Q: What surface of the target does this nanobody cover?

A: It covers a patch of strands and an adjoining loop, with hydrophobic side chains and lysines, on a T9SS C-terminal target domain-containing protein from Ignavibacteria.

Q: The target sequence, possibly a single domain, is: MNSIFQWFEGGLAVDDENSFAVNDYKLSQNYPNPFNPVTVISYQVPVKGFITLKVYDIIGREVQTLVNEEKAAGKYEIHFDASSLSSGVYFYKILSENYSDIKKMVFLK

The starting binder is: EVQLVESGGGLVQAGGSLRLSCVASGITFEEYYIAWYRQPPGNERDWVATIVDDLTFYADSVKGRFTVSRDNAKNTLYLQMNSLEPEDTATYYCWDLVGDIWGQGTLVTVSS

Co-folded model of the target and the binder:
Amino acid sequence: MNSIFQWFEGGLAVDDENSFAVNDYKLSQNYPNPFNPVTVISYQVPVKGFITLKVYDIIGREVQTLVNEEKAAGKYEIHFDASSLSSGVYFYKILSENYSDIKKMVFLK
Amino acid sequence: EVQLVESGGGLVQAGGSLRLSCVASGITFEEYYIAWYRQPPGNERDWVATIVDDLTFYADSVKGRFTVSRDNAKNTLYLQMNSLEPEDTATYYCWDLVGDIWGQGTLVTVSS
């Protein structure tokens, strides 16, 4: 007897860009990582709201602001260029009224 | 929700050693990026050391004298301070980058 149960785990078939059905906030790990000197940082927003997305160094200094504006629901990608920075560990932090998250990225010249 | 509590400060003579502790509650250290800062009397807070995963980073003024470490089982970050100098006198804080949360600090006084 060969019963194969296939059920759709998670149920989330989210389009990576310009999706009309974004159901949760997400801050994705940058790609590539490690990177040199450009990486892509992706995030998604389920409802319209003010978003900040900032890059910090290991001492907590803000290195760059990537987003500081109201964003509609959707998925977003940002290219981050670290060519003016030293090799090292950096953080990127997303903040909104209802969500925050932080990821680590490694820049290797 | 997240709280950081520093301890281990006190009065110590120049050349002495002291170990500070930072205990976190409401979180686990494995997913947080914690740094040590210090604020000398009448001055701004200065960065001292950071630990990220198993990598450590130090301000030039403390390299070779201070060692940061963490014990994830105890949810505790340590700062071992050796060869203390009077200019190391400060209130020492641990700082959580993720939550932007500071502890209340522990005073270290180094006498000559």

How should I read the results?

A: All structures and binding outcomes here are computed, not measured. Each step makes substitutions in the template, the best binder so far. Numbering is sequential along each chain, not an antibody scheme.

Q: What does F to P at position 57, in CDR2, do to the interaction?

A: It loosens the predicted interaction, so the template stays. F57 rests against target I58 and V89, while the proline variant cannot be placed reliably. Losing the ring probably uncovers these hydrophobic residues.

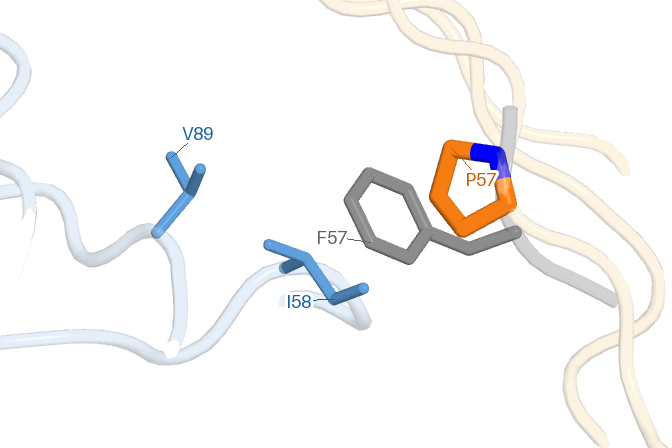
F to P at position 57, with the old side chain gray, the new one orange, and target I58 and V89 blue. The close-ups each come from a single predicted structure, whose polar contacts are dashed; only those that persist from model to model count as bonds in the text.

Q: Does Y to P at position 33, in CDR1, affect binding?

A: It isn't predicted to, and Y33 stays. The tyrosine lies against target F91 and I102. Proline's placement is uncertain, so the contacts don't explain this tolerance.

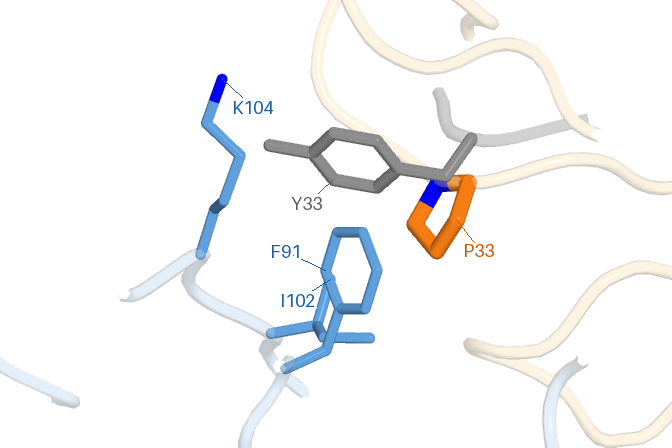
Y to P at position 33, with target F91, I102 and K104.

Q: Would F to H at position 57, with W to L at position 95 in CDR3, make the binder better?

A: Probably not; it is predicted to be worse, and neither is kept. W95 covers target G60, and the new contacts are uncertain. Either the more polar histidine or the smaller leucine could cost hydrophobic packing.

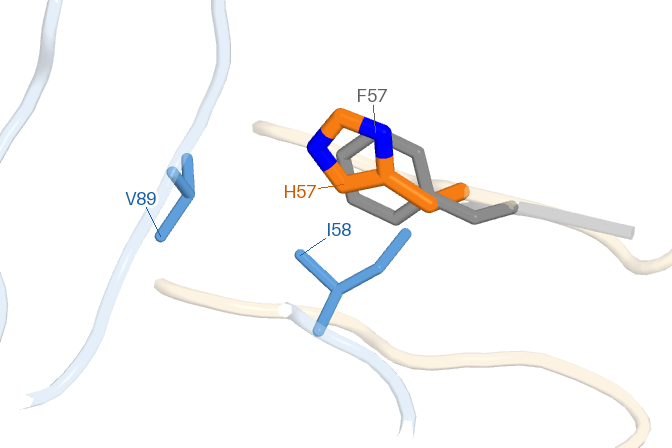
F to H at position 57, with target I58 and V89.

Q: Do L to F at position 55 and F to L at position 57 weaken or strengthen the association?

A: They weaken it in the model and are dropped. In CDR2, L55 only grazes target V89, so a ring there may not compensate for losing F57. No dependable pose confirms this.

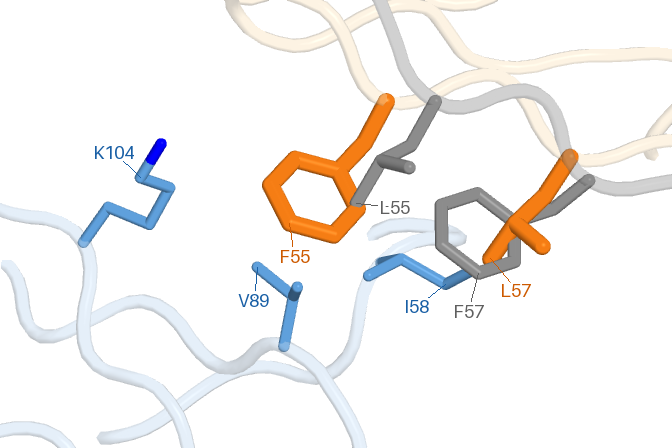
L to F at position 55 and F to L at position 57, with target I58, V89 and K104.

Q: What do V to L at position 98 and G to F at position 99, in CDR3, do to the interaction?

A: They tighten the predicted interaction and enter the template. V98 touches target I102 and hydrogen-bonds through its backbone to target K93; L98 instead lies along target S100, D101 and I102. F99 brushes target S100, where glycine has no steady contact. Leucine's longer reach may help, but neither substitution is isolated.

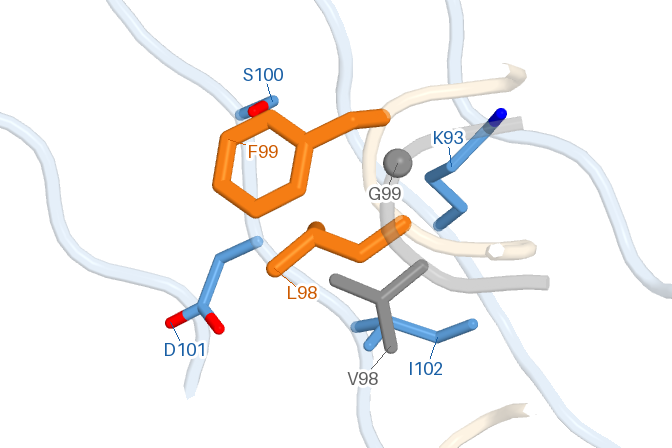
V to L at position 98 and G to F at position 99, with target K93, S100, D101 and I102.

Q: Do V to T at position 52, in CDR2, and L to E at position 97, in CDR3, affect binding?

A: They seem to: predicted binding weakens sharply, and both are dropped. V52 meets target F91, while L97 contacts target Y56, F91 and I102 and makes a backbone hydrogen bond to target K93. The variant has no clear pose. Burying a charge may be costly, though threonine's share is unknown.

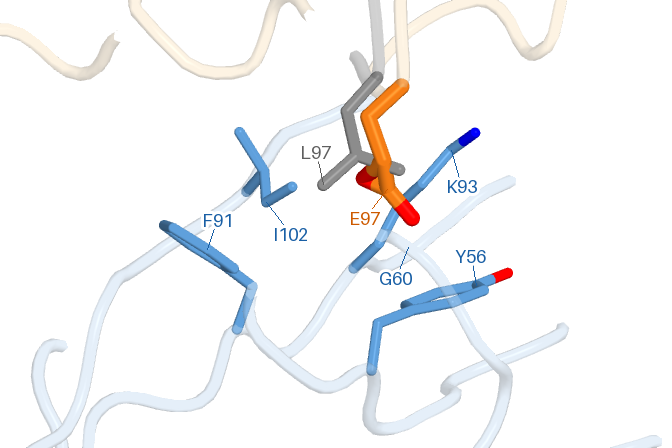
L to E at position 97, with target Y56, F91, K93 and I102.

Q: Would T to L at position 50, in CDR2, improve the binder?

A: Probably not; it looks far worse in the model, so T50 stays. Threonine hydrogen-bonds to the backbone of target I58. Leucine's placement is unresolved, but it lacks a hydroxyl and may crowd the loop.

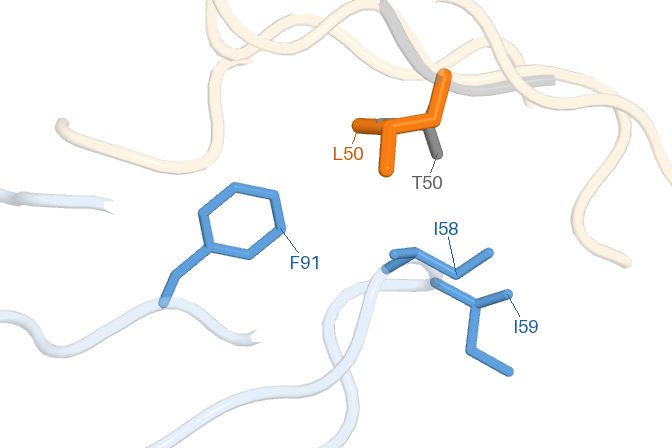
T to L at position 50, laid onto the earlier design's pose, with target I58, I59 and F91.

Q: Does L to F at position 55 alone weaken or strengthen the association?

A: Neither, by prediction, so L55 stays. Leucine skims target V89 and K104, and phenylalanine settles against that lysine without evident benefit. This suggests that losing F57 explains the earlier paired result.

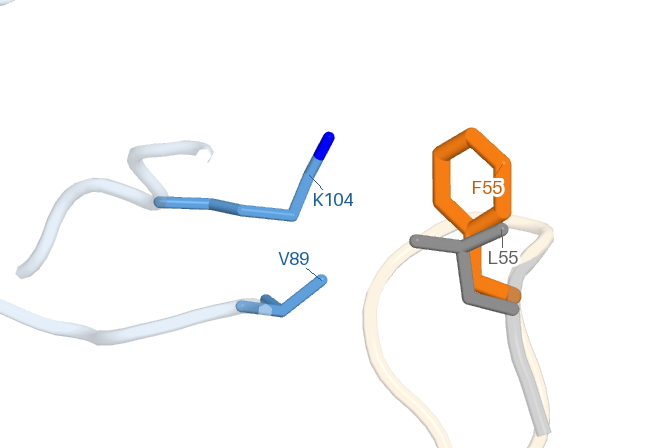
L to F at position 55, with target V89 and K104.

Q: What does L to K at position 97 do to the interaction?

A: It greatly loosens the modelled interaction and is dropped. Lysine's contacts are uncertain, but leucine's hydrophobic neighbours, target Y56, F91 and I102, probably accommodate a charge poorly.

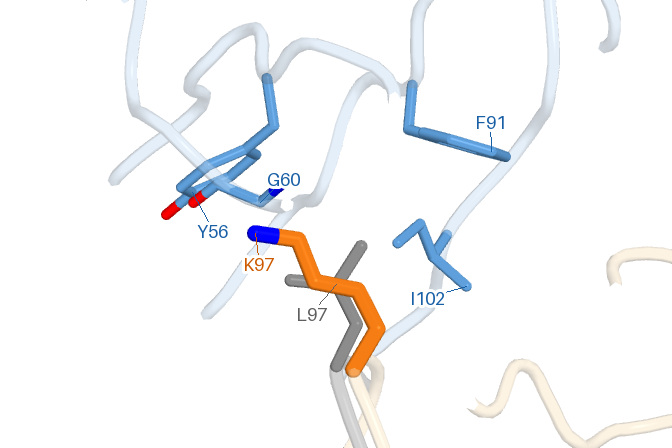
L to K at position 97, with target Y56, G60, F91 and I102.

Q: Do L to Y at position 97 and L to W at position 98 affect binding?

A: Apparently: predicted binding falls steeply, and both leucines stay. They fit against the strands around target I102, whereas the variant finds no convincing pose. One or both rings may be too bulky.

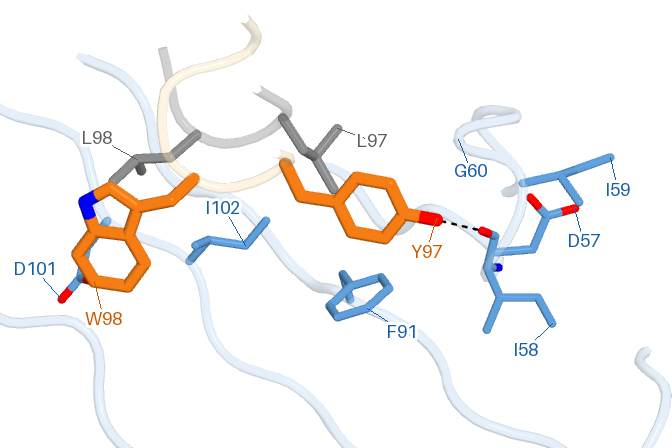
L to Y at position 97 and L to W at position 98, with target residues including F91, D101 and I102.

Q: Would F to L at position 57 alone make the binder better?

A: Probably not; the prediction is worse, so F57 stays. Leucine cannot be placed with confidence, but hydrophobicity alone seems insufficient against target I58 and V89.

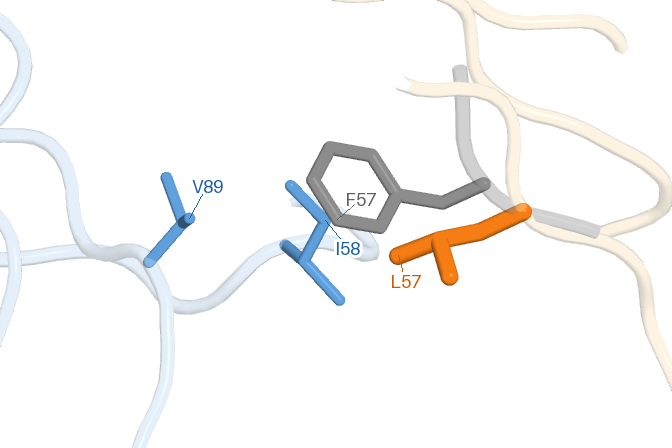
F to L at position 57, with target I58 and V89.

Q: Do E to P at position 30 and Y to F at position 33, in CDR1, weaken or strengthen the association?

A: They strengthen it in the model and join the template. Position 30 has no steady contact either way. Y33 touches only target F91 in the outgoing template, while F33 also reaches target I58, I59 and G60. Shedding the hydroxyl may let the ring nestle against this loop, though proline could contribute indirectly.

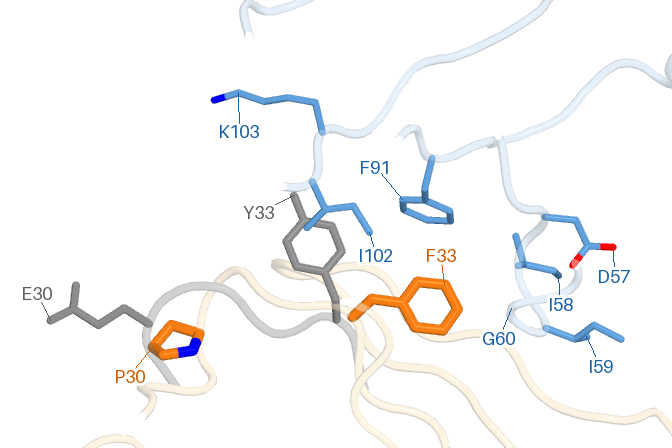
E to P at position 30 and Y to F at position 33, with target residues including I58, I59, G60 and F91.

Q: What does Y to P at position 32 do to the interaction?

A: It tightens the predicted interaction and is carried forward. Tyrosine hardly reaches target I102, whereas proline sits against it. The compact ring may fit better and stiffen CDR1.

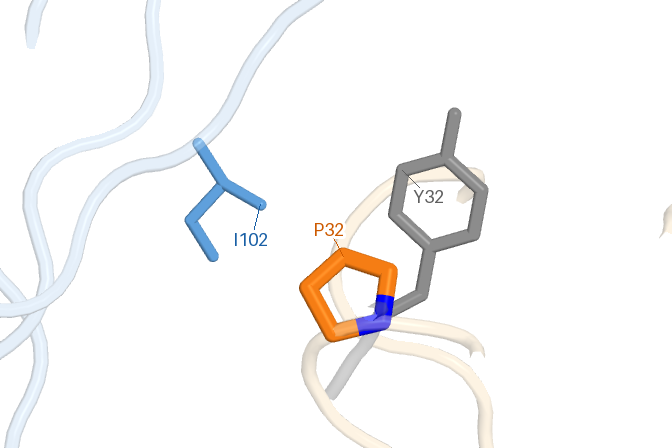
Y to P at position 32, with target I102.

Q: Do F to I at position 57 and D to E at position 100, in CDR3, affect binding?

A: They seem to: predicted binding weakens greatly, and neither is kept. Isoleucine retains target I58 but loses target V89. E100 forms a salt bridge with target K93, which D100 only brushes. The lost packing may outweigh that gain.

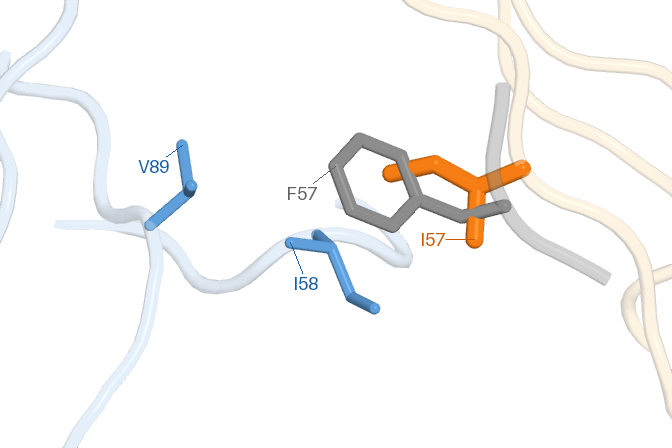
F to I at position 57, with target I58 and V89.

Q: Would V to S at position 52 improve the binder?

A: Probably, yes; it is predicted to be better and becomes the template. Both valine and the smaller, polar serine touch target F91, so the contacts don't explain the gain.

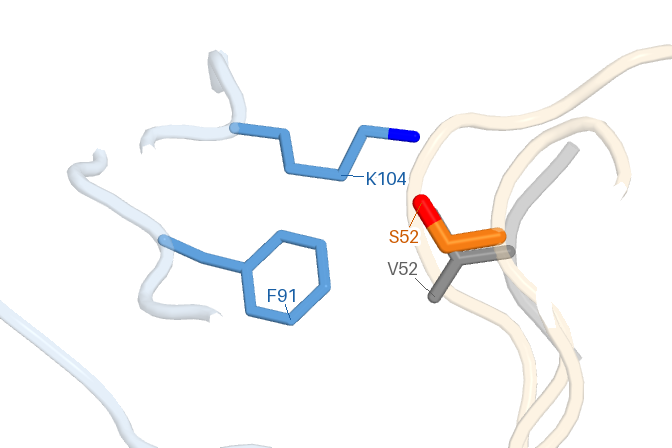
V to S at position 52, with target F91 and K104.

Q: Do F to L at position 33 and L to D at position 98 weaken or strengthen the association?

A: They weaken it severely in the model and are dropped. L33 keeps target I58 and F91 but loses I59 and G60. D98 keeps target I102 and makes a backbone hydrogen bond to target K93, but gives up leucine's packing against target K93, S100 and D101. Elsewhere, L97 gains target F91 and L55 loses target K104. Thinner packing at either substituted site could be responsible.

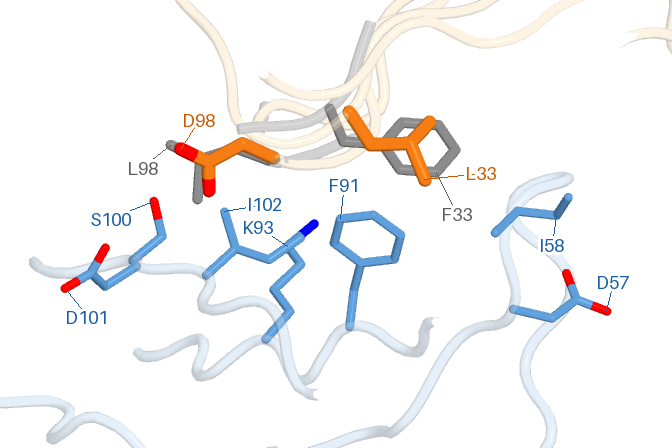
F to L at position 33 and L to D at position 98, with target residues including I58, F91, K93 and I102.

Q: What does F to L at position 57 do in this template?

A: It loosens the predicted interaction, so F57 stays. Leucine holds target I58 but not V89, and binder L55 shifts from target K104 to V89. Phenylalanine's broad ring seems better at spanning the hydrophobic pair.

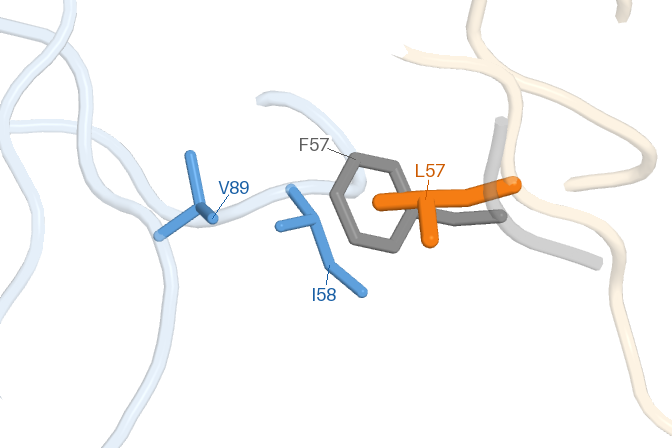
F to L at position 57, with target I58 and V89.

Q: Which design is best overall?

A: The template carrying P30, P32, F33, S52, L98 and F99 is predicted to be far better than the start, with a confidently modelled interface. Its sequence is: EVQLVESGGGLVQAGGSLRLSCVASGITFPEPFIAWYRQPPGNERDWVATISDDLTFYADSVKGRFTVSRDNAKNTLYLQMNSLEPEDTATYYCWDLLFDIWGQGTLVTVSS

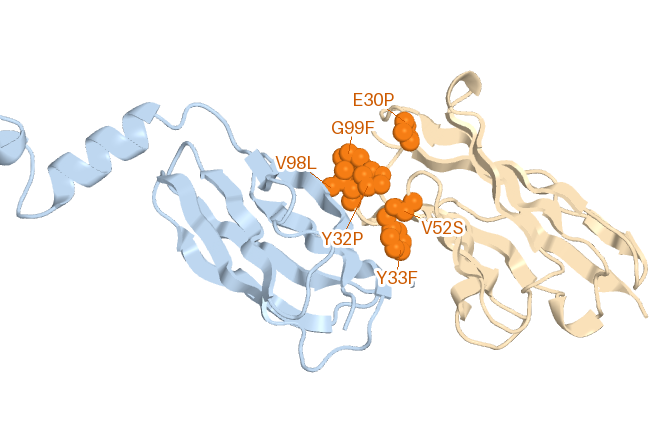
The final complex, with the target pale blue, the binder pale orange, and side chains that differ from the start as orange spheres.

Q: What does this target want from a binder?

A: The predictions favor closely fitted hydrophobic side chains: F57 across target I58 and V89, F33 between the loop and target F91, and P32, L97 and L98 around target I102. Support for F33 and L98 comes from paired substitutions. Serine is favored over valine at position 52, and position 55 accepts leucine or phenylalanine.

Binder T50 and framework Y37 hydrogen-bond to the target loop's backbone, binder W47 and W95 cover that loop, and D53 forms a salt bridge with target K104. Of these, only T50 is tested alone.

The predictions argue against charge at position 97, large rings at 97 and 98 together, leucine at 50, and replacing F57.